# Fitting a nanobody to a bacterial single-stranded DNA-binding protein

A surface that mixes arginines with small side chains and exposed backbone poses an awkward chemical problem. Its polar groups are well solvated, and a binder has to compensate for the water it displaces. The site here, on the single-stranded DNA-binding protein of an Acidimicrobiales bacterium, was of that kind.

Target sequence: MNVVVLHGTLSSDAVTRALPSGDRLVQLELTIREAGSPTASVPLAWIGAPARATSWLAGTELVVRGRVQRRFFRVSGTTSSRTEVVVEAAVPARQRARASALVRAASVVLADGSETDALEVR

Starting nanobody: QVQLVESGGGLVQAGGSLRLSCAASGNIYKVNLMGWYRQTPGSQRELVATIVNRGGRYAGNTNYVDSVKGRFTISGDNAKNTVYLQMSSLKPEDTAVYYCNLAQSDDDSDDEYDYWGQGTQVTVSS

Computed backbone of the complex, before any changes:
């Protein structure tokens, strides 16, 4: 199981790149702030991102579902790596119904949301 | 129901310049992505450059494939729903059919619509 759910704010504007395949890649830098924790910065990669994602600016608040990947590659004979979240779905946090549905979909994959409701019913 | 009309292709010597234009008409949303793709026979269509068309702060955000950075410039006239590709320092490898694309999404759904022009040939001779 490789599922990540993130809620944060873009620290920079979305960057759209062309892949050799012709697919749109949108790259995002998501800042996560939680009380009592250091600020986290999470690079996101969204292959096949929708057109609306290309216009997201710094300060946009997002809810994201995806998976963690560490890519290895060679640069001038040196092996390097990059850890990022590969985006499967992302929506602005203001769109509350869509954001809730996105989180619920991740919970169904993990099979934990339904058990909580059943336990409360006892 | 969007129409895209390309112009500006042709034959040019290596090192030369061309300017492509793409005029969009029809039901165009406030937020859309326009761009240029290119294709050679037997290959998949390659993204060349994109620009975000959105009034206000978002207008003019541009991105390029690495092979054209510093040589090509995409720009737009948001009032006319028209984008341009200024191509400079052209190489034989830039020879292709260039297609204009418009992509737009409904704000409240996952529906995305793509529209394509008919293509314009760019030929760069040695």
């Amino acid at each position: 199981m490789n599922v990540v759910v993130l809620h944060g704010t873009l620290s920079s504007d979305a960057v759209t790149r062309a892949l050799p395949s012709g697919d749109r890649l949108v790259q995002l830098e998501l800042t996560i702030r939680e009380a009592g924790s250091p600020t986290a910065s999470v690079p996101l990669a969204w292959i096949g991102a929708p057109a609306r994602a290309t216009s997201w600016l710094a300060g946009t608040e997002l809810v994201v579902r995806g998976r963690v990947q560490r890519r290895f590659f060679r640069v001038s004979g040196t092996t390097s790596s990059r850890t990022e979240v590969v985006v499967e779905a992302a929506v602005p946090a203001r769109q509350r119904a869509r954001a809730s549905a996105l989180v619920r979909a991740a919970s169904v994959v993990l099979a934990d949301g339904s058990e909580t409701d059943a336990l409360e019913v006892r | 129901q969007v129409q895209l009309v390309e112009s500006g292709g042709g034959l040019v010597q290596a090192g030369g310049s061309l300017r492509l234009s793409c005029a969009a008409s029809g039901n165009i949303y406030k937020v859309n992505l326009m761009g240029w793709y290119r294709q050679t026979p037997g290959s998949q269509r390659e993204l060349v450059a994109t620009i975000v068309n959105r009034g206000g702060r978002y207008a003019g955000n541009t991105n390029y494939v690495d092979s054209v950075k510093g040589r090509f410039t995409i720009s737009g006239d948001n009032a006319k729903n028209t984008v341009y590709l200024q191509m400079s320092s052209l190489k034989p490898e830039d020879t292709a059919v260039y297609y204009c694309n418009l992509a737009q999404s409904d704000d409240d759904s996952d529906d995305e619509y793509d529209y394509w022009g008919q293509g314009t040939q760019v030929t760069v001779s040695s």

Residues are numbered sequentially along each chain, with no antibody scheme. All structures and binding changes were predicted by a model, and none was measured at the bench.

In the starting model, the binder's CDR3 made salt bridges from Asp110 to target Arg52 and Arg98, and from Glu112 to target Arg24. CDR1 and CDR2 lay against target Arg24, Thr54, Ser55 and Leu57, while the framework met the target strand carrying Thr16 and Ala18. At each step, a script made one or two swaps in the working design, the best binder up to that point.

## CDR2 and the start of CDR3

The first step changed Arg57 to Lys in CDR2, and predicted binding was essentially unchanged. The arginine had rested against target Leu57, whereas the lysine found no lasting partner, so that contact seemed to be worth little. The swap was not kept.

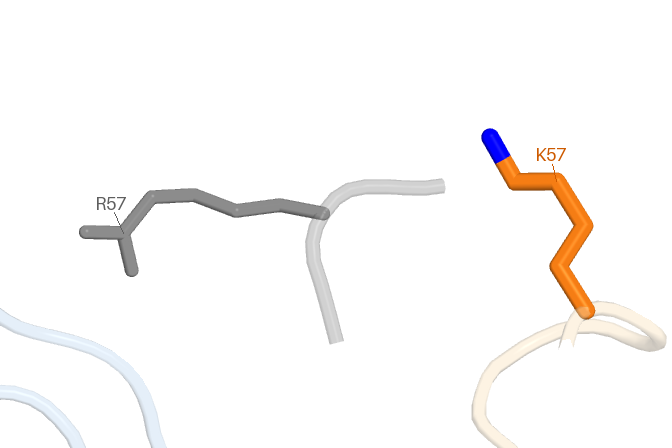
Arg57 to Lys, with the old binder laid onto the new pose, the old side chain gray and the new one orange; target residues, blue in close-ups, are too distant to appear here. These views use one predicted model apiece and draw its polar contacts as dashes; a bond that most other predictions lack is treated as absent in the text.

Ala103 to Asp, in CDR3, was predicted to weaken binding. The alanine had only grazed target Arg24 and Ala51, and with aspartate the binder could not be placed reliably. Despite the nearby arginine, there may have been too little room for a carboxylate and its water.

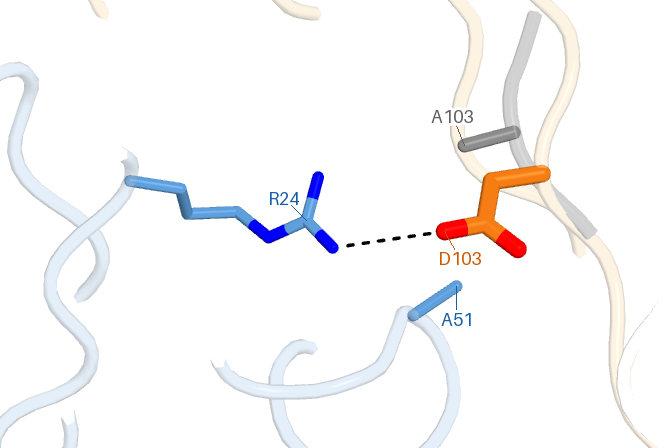
Ala103 to Asp, beside target Arg24 and Ala51.

Leu33 to Ile in CDR1, together with Ser105 to Arg in CDR3, was disfavored by the calculation. The leucine had leaned on target Arg24, and the serine had skimmed target Pro50, Ala51 and Arg52. No dependable pose emerged. A long cation beside target Arg52 was a plausible liability, though the isoleucine may also have contributed.

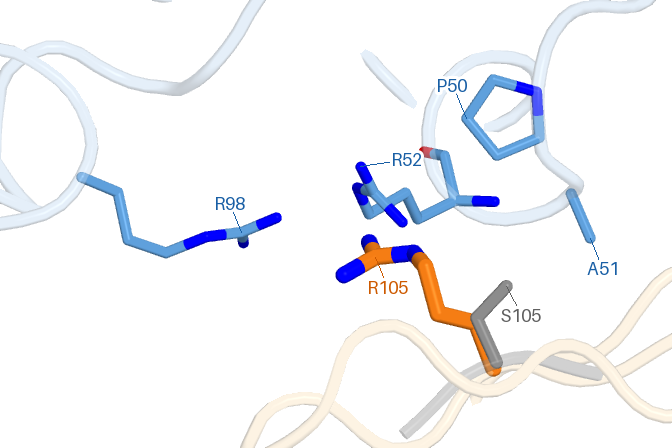
Ser105 to Arg, overlaid on the earlier pose, with target Pro50, Ala51, Arg52 and Arg98.

Changing Arg54 to Tyr in CDR2 was expected to reduce affinity. The arginine had made only glancing contact with target Ser55, and the variant had no well-defined placement, so the contacts offered little explanation.

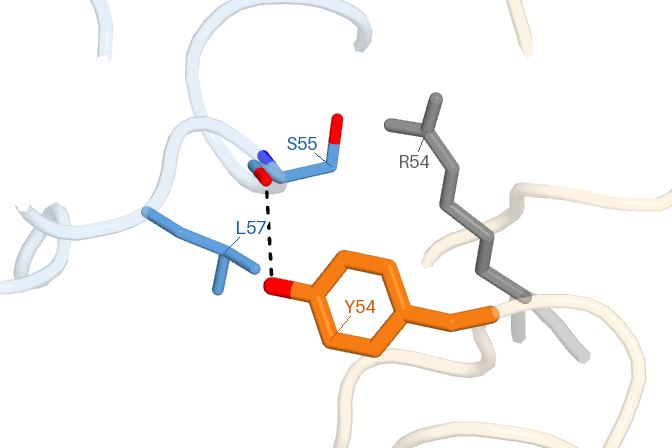
Arg54 to Tyr, near target Ser55 and Leu57.

The next step paired Arg54 to Glu with Asp110 to His in CDR3 and was inferior by the score. Again the pose was uncertain. Histidine lacks the negative charge that had bridged target Arg52 and Arg98, but its effect could not be separated from the charge reversal in CDR2. The starting nanobody remained the working design.

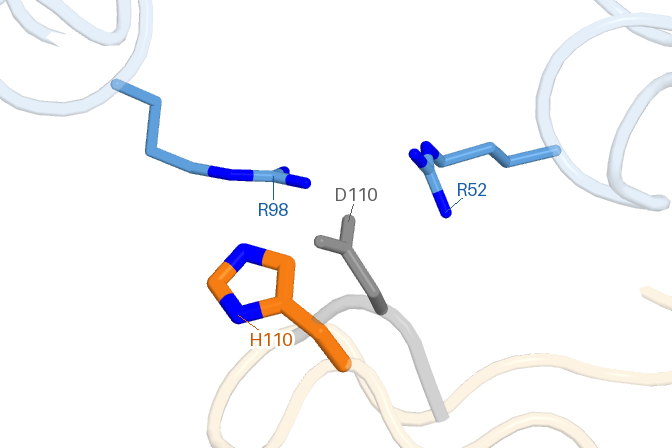
Asp110 to His, overlaid on the earlier pose, with target Arg52 and Arg98.

## The rim of the interface

With Val31 to Ser in CDR1 and Asp106 to Arg in CDR3, the nanobody was predicted to bind far better, and this became the working design. The valine had packed against target Ser55, which the serine only brushed. Asp106 had lacked a steady partner, and the arginine scarcely reached target Arg52. The clearest gain was next door, where binder Asp107 acquired a hydrogen bond to target Trp56. The pair may have let CDR3 settle differently, but neither swap could be credited alone.

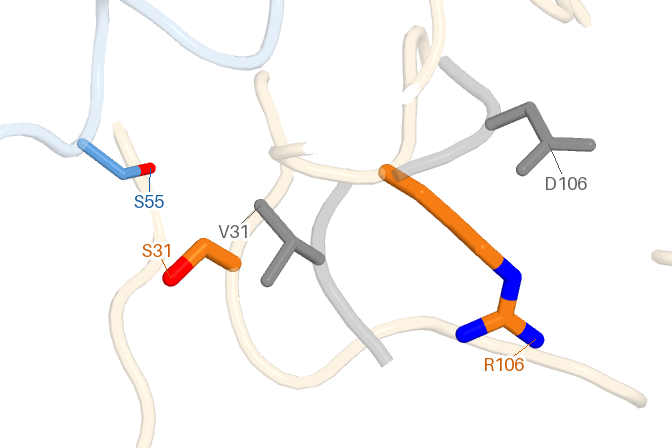
Val31 to Ser and Asp106 to Arg, with target Ser55.

Arg57 to Asn in CDR2, combined with Tyr113 to Glu in CDR3, was favored by the calculation, and both were carried forward. Neither position held a steady target contact just before or after the change, so direct interactions did not explain it. The more negative net charge may have suited this arginine-rich site at longer range.

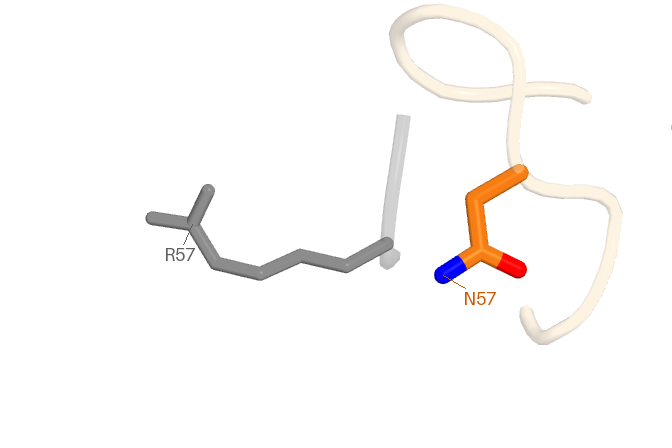
Arg57 to Asn, with the old binder laid onto the new pose and no target residue near enough to draw.

## Around target Thr54, Ser55 and Trp56

Arg54 to Tyr returned alongside Asp107 to Trp in CDR3, and the pair was predicted to weaken binding greatly. By now binder Arg54 formed a salt bridge to target Asp13, hydrogen-bonded to the backbone of target Ala14 and Thr54, and lay against target Ser55. Binder Asp107 had its bond to target Trp56, a salt bridge to target Arg94, and backbone hydrogen bonds to target Gln95 and Arg98. The variant gave no trustworthy pose, perhaps because bulky rings had entered two polar networks at once.

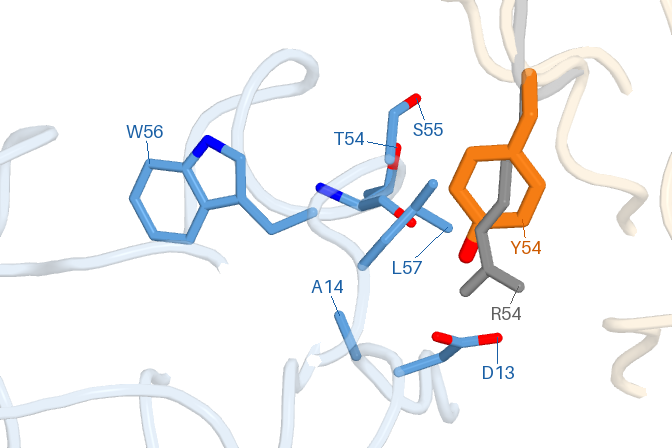
Arg54 to Tyr, overlaid on the earlier pose, with target Asp13, Ala14 and Thr54 through Leu57.

Arg54 to Pro scored about level with the working design and was not adopted. Proline gave up the salt bridge and both hydrogen bonds but still packed against target Ser55. Binder Asn53 also lost a backbone hydrogen bond to that serine, and binder Glu112 its packing against target Ala51. The arginine's polar contacts were apparently dispensable, unless proline's rigidity made up for them.

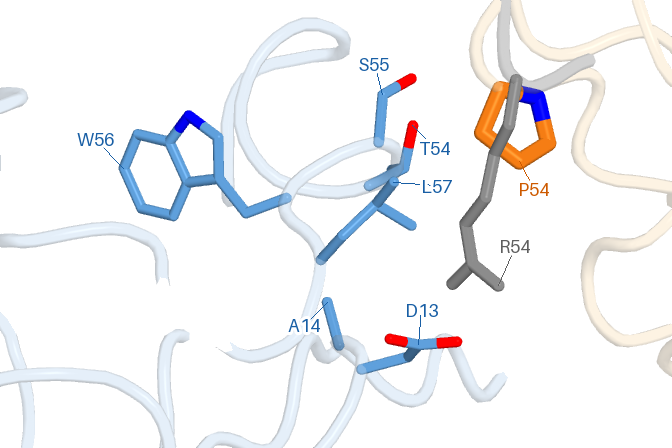
Arg54 to Pro, with target Asp13, Ala14 and Thr54 through Leu57.

Two CDR3 swaps, Asp107 to Pro and Glu112 to Asp, were together expected to reduce affinity. The shorter acid at 112 kept the salt bridge to target Arg24 and the hydrogen bond to the backbone of target Ala51. Proline preserved the backbone bonds at 107 but lost the links to target Trp56 and Arg94, making it the likelier cause. The bond from binder Asn53 to target Ser55 also disappeared.

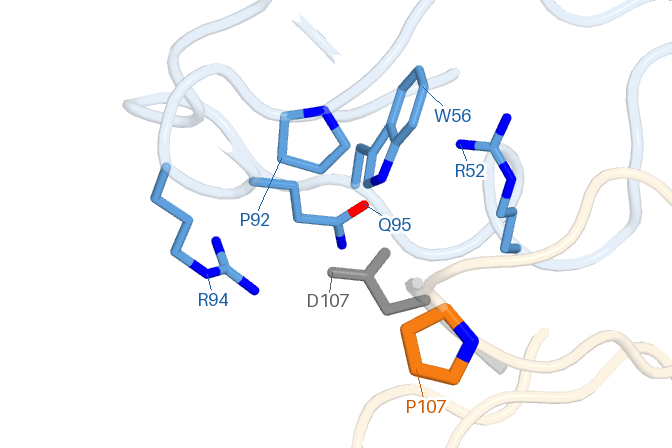
Asp107 to Pro, among target Arg52, Trp56, Pro92, Arg94 and Gln95.

Leu33 to Val in CDR1 was predicted to strengthen binding and joined the working design. Where leucine had met target Arg24, valine sat against target Thr54. Binder Glu112 shifted its packing from target Ala51 to Pro50, and binder Asn53 let go of target Ser55. The smaller hydrophobic side chain probably allowed a snugger seating, enough to outweigh a lost hydrogen bond.

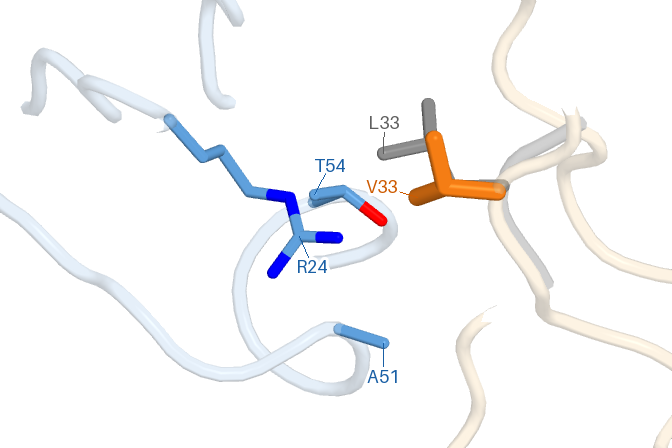
Leu33 to Val, with target Arg24, Ala51 and Thr54.

## The target's helical residues and their neighbors

Asp110 to Asn in CDR3 made no appreciable difference to predicted binding, so the aspartate stayed. Salt bridges to target Arg52 and Arg98 gave way to a hydrogen bond to the latter. Ion pairs often repay little more than their cost in desolvation, which may be why a neutral amide served as well.

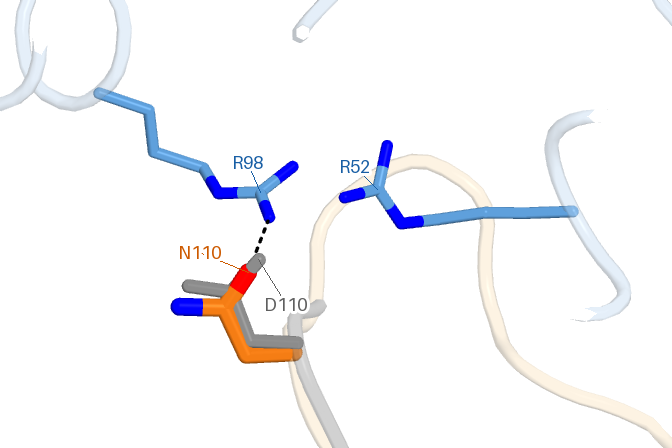
Asp110 to Asn, with target Arg52 and Arg98.

In CDR2, Asn53 to Ser with Arg54 to Leu was disfavored by the calculation. The serine gained a backbone hydrogen bond to target Ser55. The leucine, however, lost the arginine's bonds to the target backbone and only skimmed target Thr54, Ser55 and Leu57. Farther off, binder Asp107 traded its salt bridge with target Arg94 for a hydrogen bond to target Gln95. Either loss could have mattered.

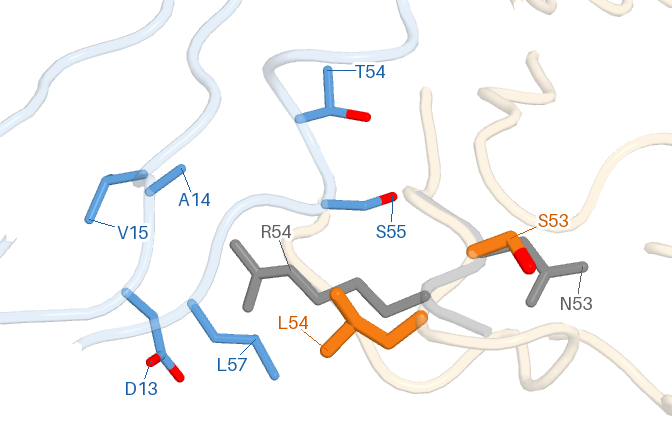
Asn53 to Ser and Arg54 to Leu, with target Asp13 through Val15, Thr54, Ser55 and Leu57.

Ala103 to Thr in CDR3 was inferior by the score. Threonine touched target Arg24 and Ala51 as lightly as alanine had, and binder Arg54 even gained packing against target Leu57, so the contacts did not account for the result. Taken with the earlier aspartate, it suggested a preference for a very small side chain.

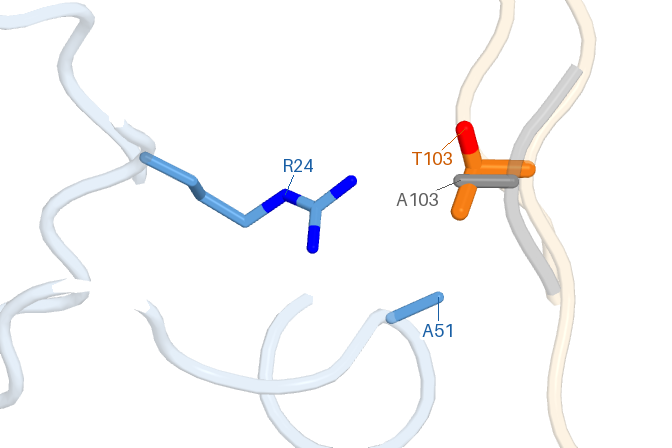
Ala103 to Thr, beside target Arg24 and Ala51.

After Asp108 to Leu in CDR3, the nanobody was predicted to bind far worse. The aspartate had been at the fringe of target Gln95 and Arg98. Leucine packed against that glutamine, and binder Leu47 gained contact with target Ala18, but binder Asp107 lost its hydrogen bond to target Trp56. Asp108 may have helped position its neighbor, or supplied useful charge near the target's arginines.

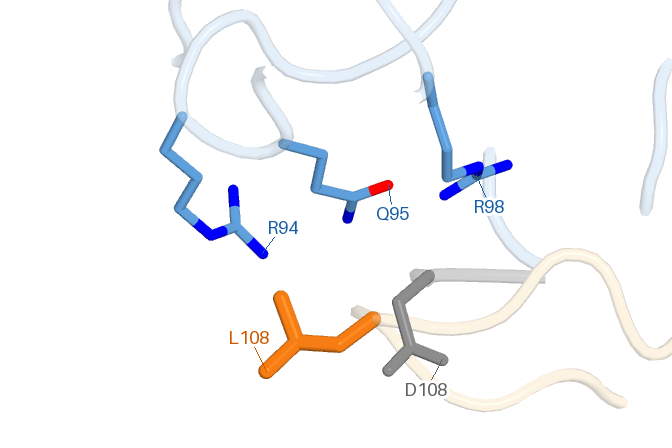
Asp108 to Leu, with target Arg94, Gln95 and Arg98.

Arg54 to Ser in CDR2 was predicted to weaken binding. Serine lost the bonds to the backbone of target Ala14 and Thr54 and hardly reached target Ser55, although binder Asp107 gained a hydrogen bond to target Gln95. Because proline had shed the same bonds without penalty, the loss of packing against target Ser55 was the more consistent explanation.

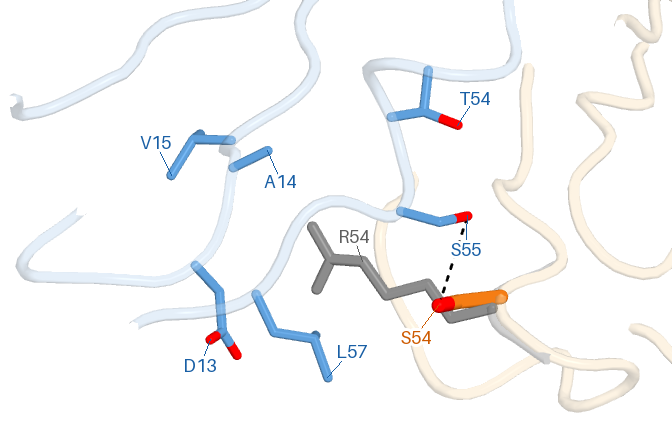
Arg54 to Ser, with target Asp13 through Val15, Thr54, Ser55 and Leu57.

## The middle of CDR3

Ser105 to Gly together with Ser109 to Tyr was expected to reduce affinity. Both serines had hydrogen-bonded to target Arg52, and their replacements made only faint contacts. Binder Asp110 also lost its salt bridge to target Arg98. New contacts from binder Asp107 to target Pro92, and from binder Asp108 to target Arg94 and Gln95, evidently did not compensate for the looser hold on target Arg52 and Arg98.

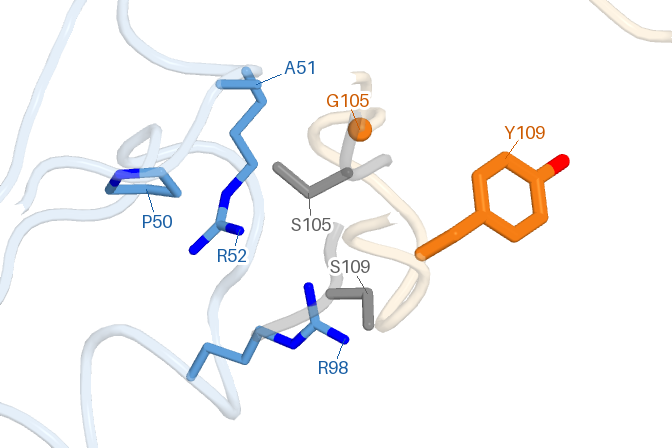
Ser105 to Gly and Ser109 to Tyr, with target Pro50, Ala51, Arg52 and Arg98.

The calculation strongly disfavored Arg106 to Trp combined with Asp107 to Trp. Position 106 remained marginal to target Arg52. At 107, tryptophan lay against target Gln95 and kept a backbone bond to it, but the links to target Trp56, Arg94 and Arg98 were gone. Elsewhere, binder Leu47 gained packing against target Ala18, while binder Glu112 left target Pro50. Losing the aspartate's network seemed the main cost, though that swap was not tested alone.

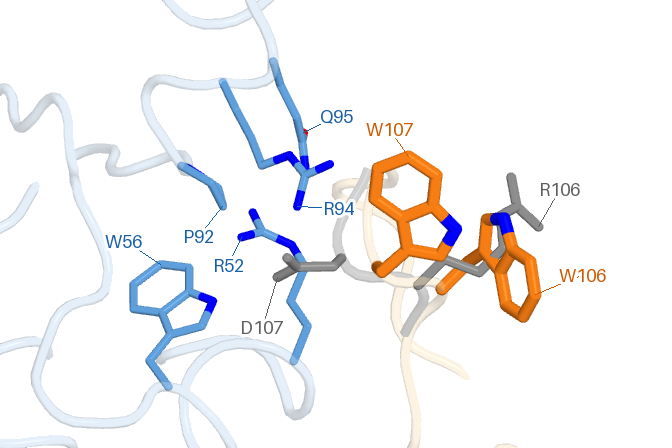
Arg106 to Trp and Asp107 to Trp, with target Arg52, Trp56, Pro92, Arg94 and Gln95.

## The whole interface

The best design carried Val31 to Ser, Leu33 to Val, Arg57 to Asn, Asp106 to Arg and Tyr113 to Glu. It was predicted to bind far better than the starting nanobody, and its interface was modelled with confidence.

Final sequence: QVQLVESGGGLVQAGGSLRLSCAASGNIYKSNVMGWYRQTPGSQRELVATIVNRGGNYAGNTNYVDSVKGRFTISGDNAKNTVYLQMSSLKPEDTAVYYCNLAQSRDDSDDEEDYWGQGTQVTVSS

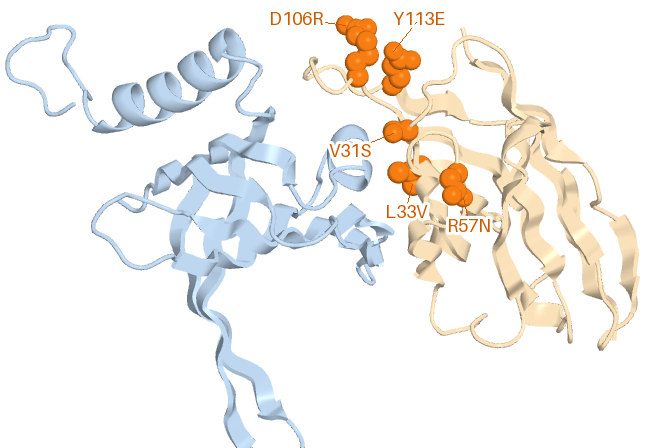
The final complex, with the target pale blue, the binder pale orange and the side chains that differ from the start shown as orange spheres.

The predictions favored a binder that met this target's arginines with a polar, acidic CDR3. Binder Asp107 appeared central, engaging target Trp56, Arg94, Gln95 and Arg98, and aspartate was much preferred to leucine beside it at 108. Binder Ser105 and Ser109 held target Arg52, Glu112 paired with target Arg24, and position 110 accepted either an acid or its amide.

Outside CDR3, the calculations favored a compact valine at binder position 33 against target Thr54, and a residue at 54 that could pack against target Ser55, as arginine and proline did. In the final model, binder Ser31 hydrogen-bonded to that same serine. Binder Leu47 and Val52 added packing, and Asn61 and Asn63 bonded to the target strand's backbone, though these four were never varied.

The predictions argued against enlarging binder Ala103, against tyrosine or serine at 54, and against bulky hydrophobic side chains from 106 to 109, although in that stretch only leucine at 108 was tested alone. Added packing there did not make up for lost polar contacts.